# A minibinder against a ubiquinone-binding protein

Our target is a ubiquinone-binding protein from Cellvibrionales.

Target sequence: MTTSINRTALLSYSSQQMFNIVNDILSYPDYMDNCVGSEILKQNESSMVARLDLKKGFLQHSFTTHNTLQEPERIIMALEKGPFDKFKGEWVFKELDKNSCKVSLDLEFEFSSFAIGLASNQLFTSVANNLVDALTARAREVYG

Starting binder: DESEEEEQADLQRLAEMIEEIQREARREGVSREEGHVRVARALLRRGRSRIARKAAQFYSGGKPSPEFAAAFAQ

Predicted starting complex, target first:
Amino acid sequence: MTTSINRTALLSYSSQQMFNIVNDILSYPDYMDNCVGSEILKQNESSMVARLDLKKGFLQHSFTTHNTLQEPERIIMALEKGPFDKFKGEWVFKELDKNSCKVSLDLEFEFSSFAIGLASNQLFTSVANNLVDALTARAREVYG
Amino acid sequence: DESEEEEQADLQRLAEMIEEIQREARREGVSREEGHVRVARALLRRGRSRIARKAAQFYSGGKPSPEFAAAFAQ
Repeated sequence: MTTSINRTALLSYSSQQMFNIVNDILSYPDYMDNCVGSEILKQNESSMVARLDLKKGFLQHSFTTHNTLQEPERIIMALEKGPFDKFKGEWVFKELDKNSCKVSLDLEFEFSSFAIGLASNQLFTSVANNLVDALTARAREVYG
Repeated sequence: DESEEEEQADLQRLAEMIEEIQREARREGVSREEGHVRVARALLRRGRSRIARKAAQFYSGGKPSPEFAAAFAQ
């Protein structure tokens, strides 16, 4: 069964500012609950291959995405490696004026087996549901 | 918190049981559907009827086959 996450927030930061926060995946372990590691495996101006490491209790997962970067308005995420048969995501940063934007996250995933999903769905759903709030708090810390 | 940790540990044990059932079914050469029915019945024998229902939905794409419906109804 496919899990879908759709979150939207109106923020008092520009689309460029929020793109920078979302794309700074190396900082995620510093402030994002349940994220214990990250690594950029490849990057250029239009793409990034990145691994994130999540943990809750004894449960640990790593997954790797290929992110297509359409700075500052969009990040498209495709799965390279992880416990999913399906995984795709999209960040959209719609500029409302020079100091504000609408940030949207649309994420879909389906675990590769029922057993993996049984053990892990709450971790991934919780991380995804809290992600926009965590990034908003980080933006306040970084930009004021 | 303690009860949440106990439930998470139980879900991990159930996940391991499910994987073992499916490995054994593959070694025996039984149909994929028969392996799925074995999972549902093992979950029911352990009193986990809600998880068994979710398993049936997962394996059938949301509309259980007559075999799953029969196993699930018991």

Every structure and change in binding here comes from computer prediction, with nothing measured at the bench.

## Around the target's Leu118 and Phe114

It is through L11N that we first modify the binder, and its predicted affinity holds steady. Leu11, in the binder's first helix, rests against the target's Leu118, and so does the polar asparagine. A hydrophobic side chain seems optional here. The starting design remains the running best.

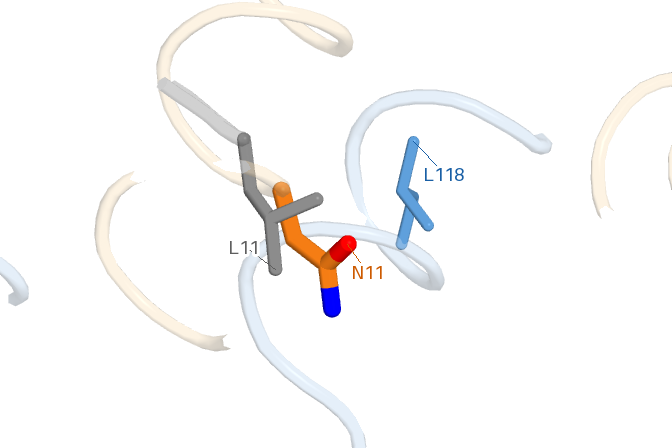
L11N beside the target's Leu118, with the old side chain in gray, the new one in orange and the target in blue. Throughout, dashed lines are the polar contacts of just the one model drawn; the text follows the consensus of the predictions, so the two can differ.

The A55W swap compromises predicted affinity. Ala55, in the binder's third helix, sits against the target's Phe114, and with tryptophan there is no reliable bound structure. I infer that a space suited to a methyl group cannot take a double ring.

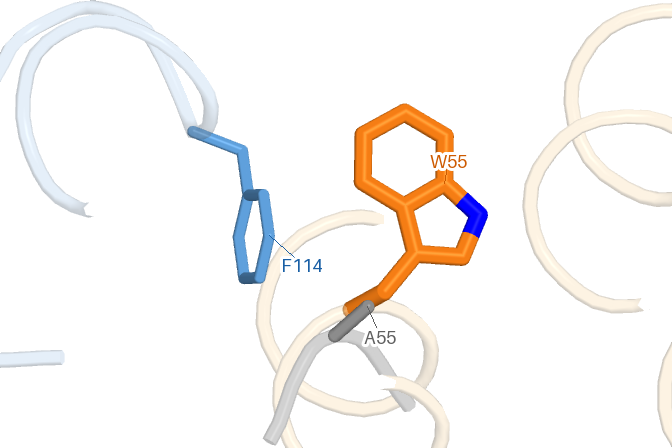
A55W with the target's Phe114.

Predicted binding, given F58M, drops sharply. The binder's Phe58, about a turn further along, lies against the target's Ser113 and Phe114. With methionine, the binder cannot be placed confidently. Methionine is hydrophobic too, but its flexible chain is probably a poor substitute for a flat ring.

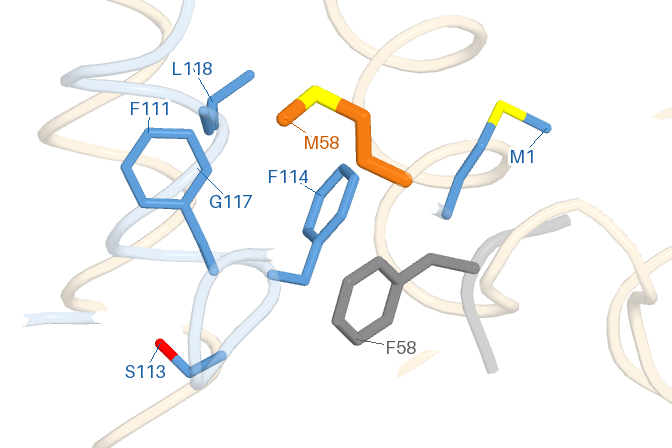
F58M laid onto the earlier design's pose, near target residues including Phe111, Ser113 and Phe114.

I'd call F58W, at the same position, a heavy loser for predicted binding. Tryptophan keeps an aromatic surface to offer the target's Ser113 and Phe114, yet the pose is again uncertain. Size and shape seem to matter as well as aromaticity, and we keep phenylalanine.

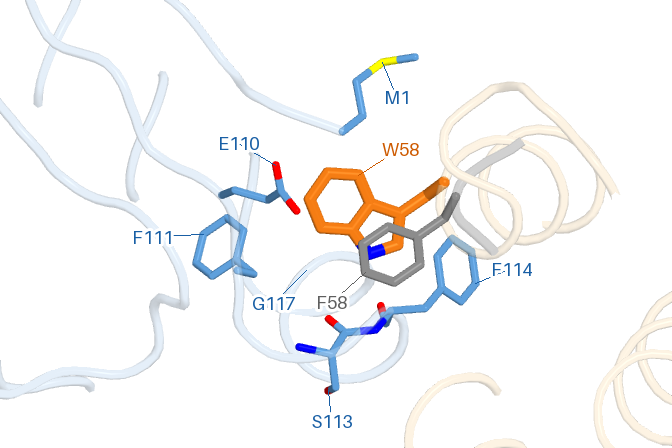
F58W laid onto the earlier design's pose, near target residues including Met1, Ser113 and Phe114.

## The binder's first helix and its surroundings

Seemingly, the E16A variant's predicted affinity is higher than that of the running best. Neither glutamate nor alanine at this first-helix position holds a contact with the target, so contacts don't explain the gain. Alanine favors helices and may steady this one, though that is conjecture. E16A joins the running best.

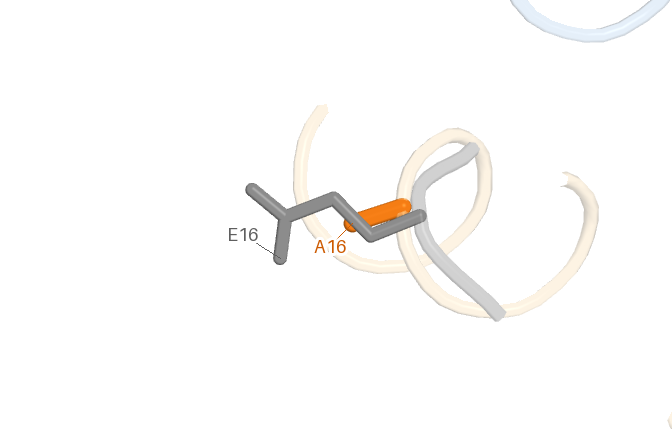
E16A, with no target residue near enough to show.

Note that the next pair, E2L/E34Q, is expected to leave the complex about as strong as before. These positions, in the binder's first and second helices, make no lasting target contact before or after. Removing both negative charges has little net effect, and we leave the pair behind.

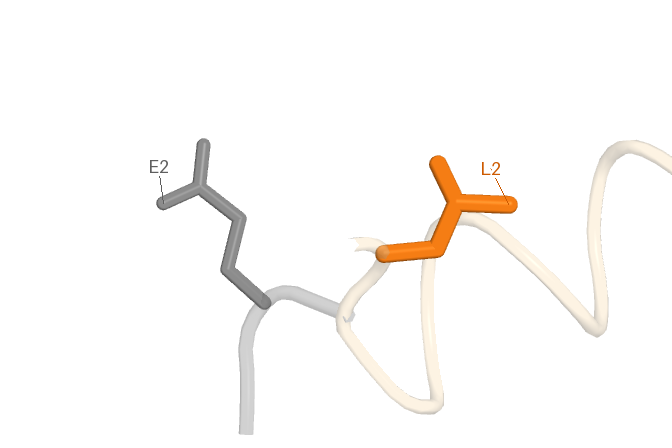
E2L, with the old binder laid onto the new pose and no target residue near enough to show.

With L11Y we return to the binder's position 11, and predicted affinity falls. Tyrosine still meets the target's Leu118, while the binder's Gln8 gains contact with the target's Gln122, and its Ala15 with the target's Ala119. So extra contacts need not help. Since leucine and asparagine both serve, I suspect the ring is too bulky.

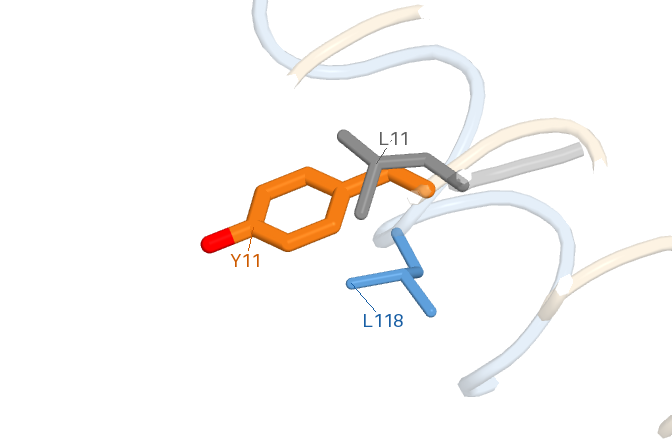
L11Y beside the target's Leu118.

The E4A swap spares predicted affinity. In the running best, Glu4, near the start of the binder's first helix, forms a hydrogen bond with the target's Gln122. Alanine gives this up at no evident cost, perhaps because water can satisfy the same polar groups.

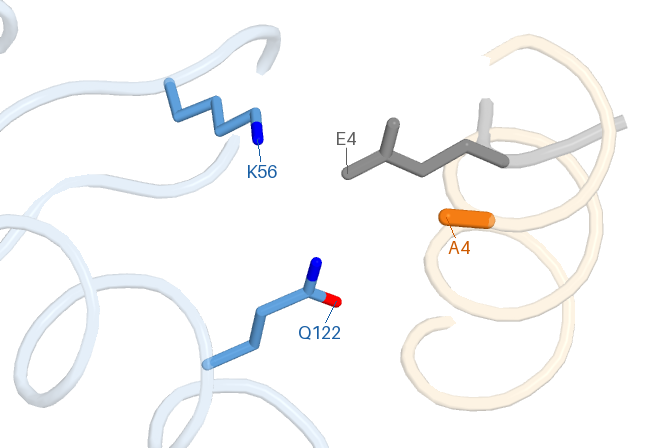
E4A with the target's Lys56 and Gln122.

Predicted binding, given E4Q, stays level. Glutamine has glutamate's length without its charge, and could form hydrogen bonds, but it keeps no regular contact with the target's Gln122. Neither the bond nor the charge looks necessary. Glu4 stays in the binder.

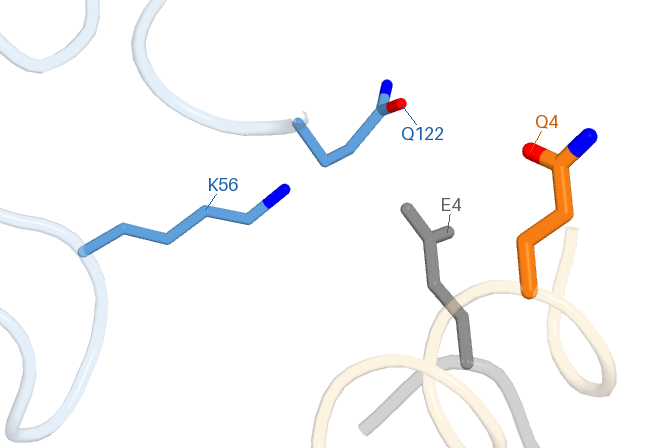
E4Q near the target's Lys56 and Gln122.

I'd call Q8N/E19D a major loser for predicted binding. Each swap shortens a side chain in the binder's first helix by one carbon. Gln8 hydrogen-bonds to the backbone of the target's Ala119, whereas Asn8 bonds to its Gln122 instead. Glu19 rests on the target's Ala115, which Asp19 only grazes. Lost reach could matter, as could the lower helix propensity of both replacements, but we can't apportion the blame.

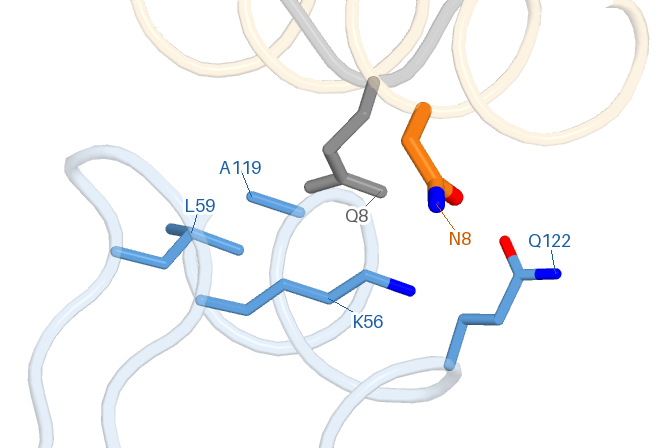
Q8N with the target's Lys56, Leu59, Ala119 and Gln122.

Seemingly, the E4M variant's predicted affinity matches that of the running best. The binder trades its hydrogen bond to the target's Gln122 for a glancing touch from methionine. A hydrophobic chain apparently finds little to bury here, and we don't adopt it.

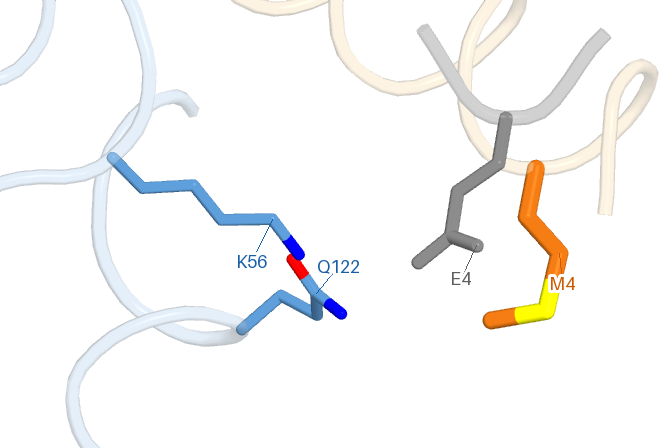
E4M beside the target's Lys56 and Gln122.

## Beside the target's Phe114 and Ala115

Note that K54F is expected to weaken the complex greatly. Lys54, in the binder's third helix, lies against the target's Phe114, and with phenylalanine no dependable pose emerges. Lysine offers a flexible hydrocarbon stem with a charged tip, a combination that a rigid, uncharged ring probably cannot replace.

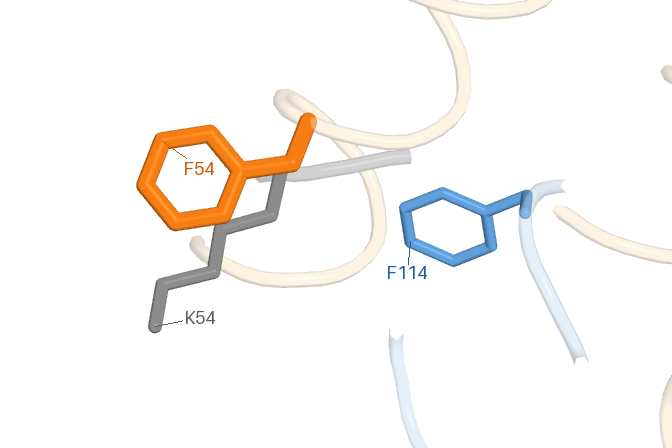
K54F with the target's Phe114.

Through E19W we modify the first helix again, and predicted affinity falls. The binder's Glu19 touches the target's Ala115, and tryptophan keeps that contact while adding the target's Ile116. The contacts don't account for the loss, though this spot may prefer a slender polar residue.

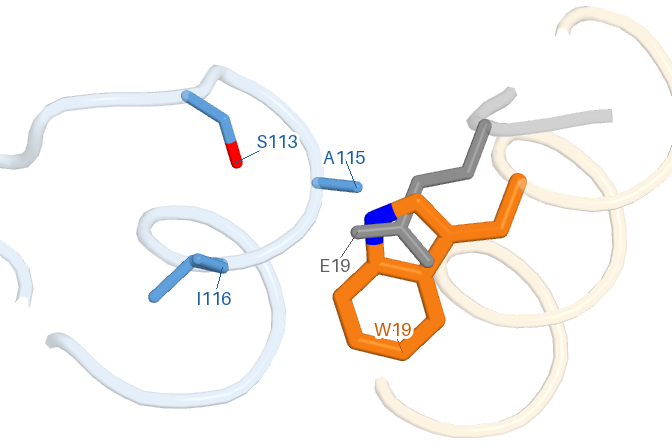
E19W with the target's Ser113, Ala115 and Ile116.

The F58H swap compromises predicted affinity, though less severely than methionine or tryptophan did. The binder's smaller, more polar ring still reaches the target's Phe114 but loses its Ser113. Taken together, these variants suggest a site that wants a flat, nonpolar ring of phenylalanine's size.

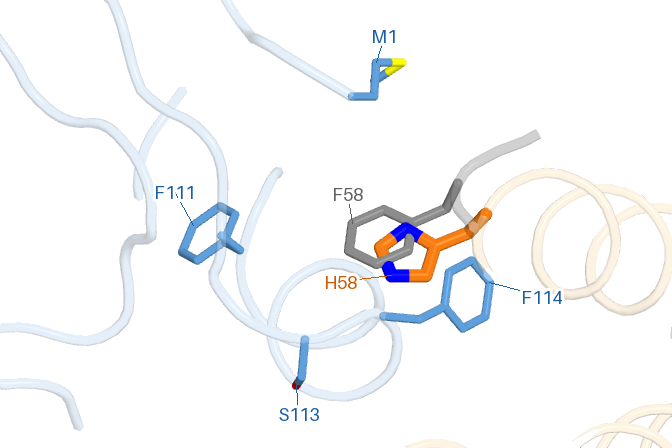
F58H among the target's Met1, Phe111, Ser113 and Phe114.

Predicted binding, given K54M, drops. Methionine resembles lysine's stem and preserves the binder's contact with the target's Phe114, so that contact alone isn't enough. Both replacements here remove the positive charge, which suggests that it matters. The rigid ring may have cost more through its bulk. We keep Lys54.

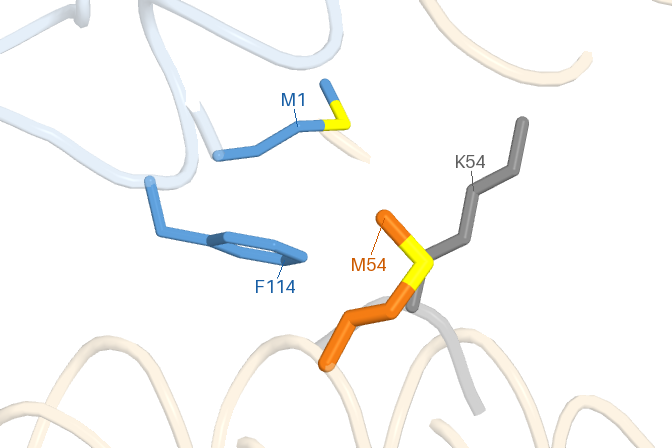
K54M with the target's Met1 and Phe114.

## Around the target's Ala119 and Gln122

I'd call Q8F a winner for predicted binding. The binder's Gln8 gives up its hydrogen bond to the backbone of the target's Ala119, and phenylalanine settles against the target's Lys56, Leu59 and Gln122. Meanwhile the binder's Gln12 takes over that backbone bond, and its Ala15 gains contact with the same Ala119. The likely benefit is a ring buried against leucine and the stems of two polar residues, with the hydrogen bond replaced. Q8F joins E16A in the running best.

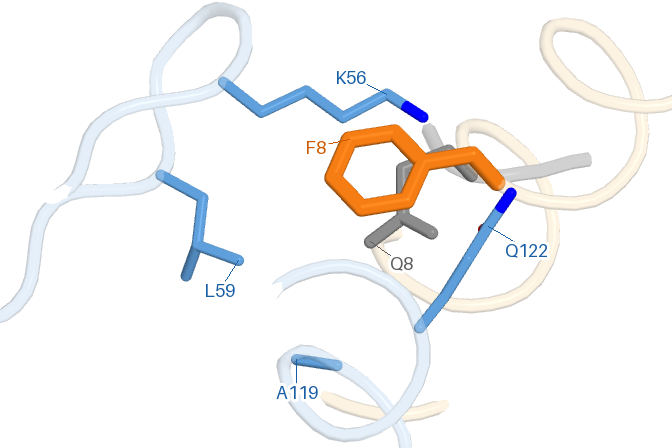
Q8F among the target's Lys56, Leu59, Ala119 and Gln122.

Seemingly, the E4P variant's predicted affinity is much the same as that of the running best. By now the binder's Glu4 only brushes the target's Gln122, and proline makes no consistent contact. Proline often disrupts helices but is probably tolerated this near the start of one. We don't carry it forward.

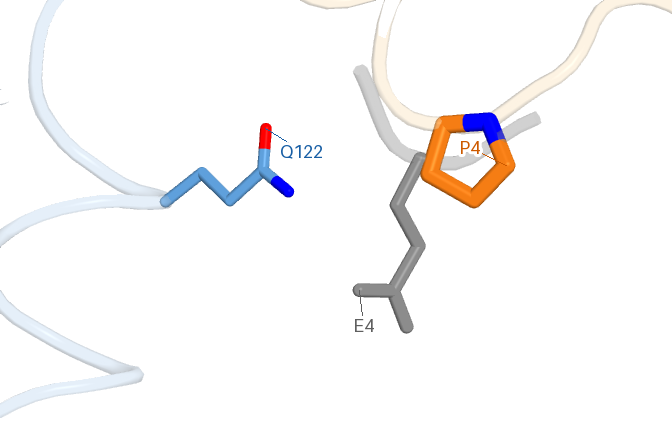
E4P near the target's Gln122.

Note that L11N/A40I is expected to strengthen the complex. The binder's Asn11 keeps leucine's contact with the target's Leu118, while position 40, in the second helix, stays clear of the target as either alanine or isoleucine. The backbone of the binder's Glu4 gains a hydrogen bond to the target's Gln122. Isoleucine might improve the binder's own packing, but L11N was neutral alone only in an earlier design, so we can't credit either swap separately. Both enter the running best.

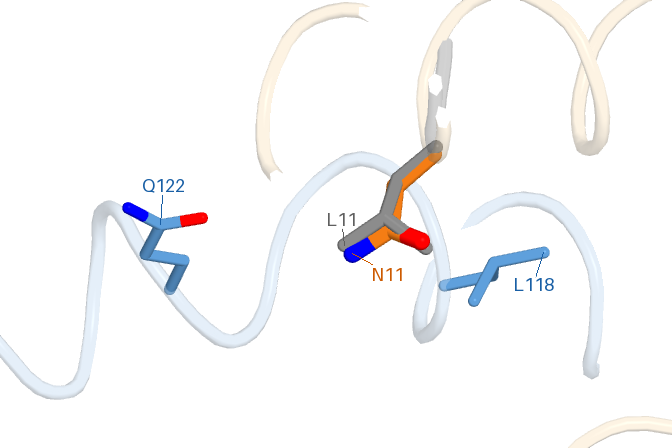
L11N with the target's Leu118 and Gln122.

It is through Q12M/I18L that we next modify the first helix, and predicted affinity falls. The binder's Met12 touches the target's Phe58, Leu59 and Ala119, but cannot make glutamine's hydrogen bond to the Ala119 backbone. The binder's Leu18 meets the target's Phe114 and Ala115, as isoleucine did.

Other contacts shift too. The binder's Phe8 and Asn11 now touch the target's Ala119, and Asn11 bonds to the backbone of its Leu118. However, the binder's Ala15 loses the target's Ala115 and Ala119, and its Ile51 loses the target's Leu118. That rearrangement may cost more than it adds, and either swap could be responsible.

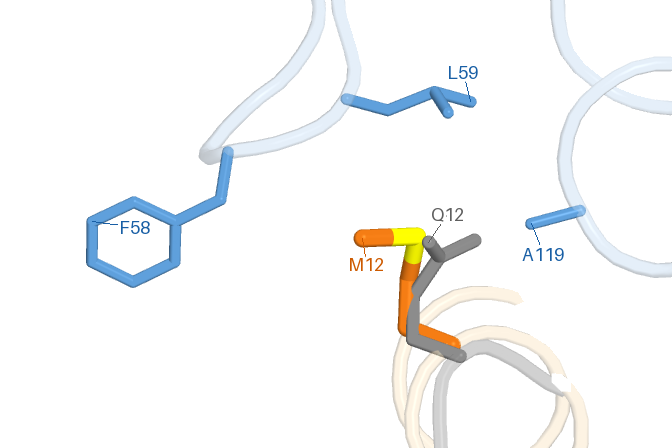
Q12M with the target's Phe58, Leu59 and Ala119.

## What this target wants

The best design overall carries Q8F/L11N/E16A/A40I. Its predicted binding is far better than that of the starting design, and its interface is modelled with confidence.

Final binder: DESEEEEFADNQRLAAMIEEIQREARREGVSREEGHVRVIRALLRRGRSRIARKAAQFYSGGKPSPEFAAAFAQ

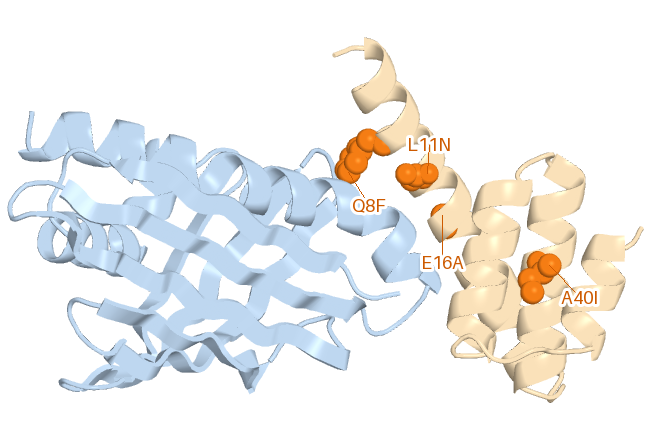
The final complex, with the target in pale blue, the binder in pale orange and the side chains changed from the start as orange spheres.

The predictions favor a close fit around the target's Phe114, supplied by the binder's Ile18, Ile51, Lys54, Ala55, Phe58 and Tyr59. They prefer lysine at 54, small alanine over tryptophan at 55, and phenylalanine at 58. The other three were never changed alone, so their requirements remain open.

Along the binder's first helix, they favor phenylalanine at 8, against the target's Lys56, Leu59 and Gln122, and a modest-sized residue at 11, against its Leu118. The best design also keeps Gln12 bonded to the backbone of the target's Ala119, Ala15 against its Ala115 and Ala119, and Glu19 on its Ala115. The binder's position 4 accepts varied side chains. Away from the interface, the predictions favor Ala16, and Ile40 in company with Asn11.

They argue against large rings at the binder's positions 11, 19, 54 and 55, against uncharged hydrophobic replacements for Lys54, and against shortening Gln8 and Glu19 together. Of the aromatic rings introduced, only the one at position 8 improves predicted binding, so add bulk only where the target has a surface to receive it.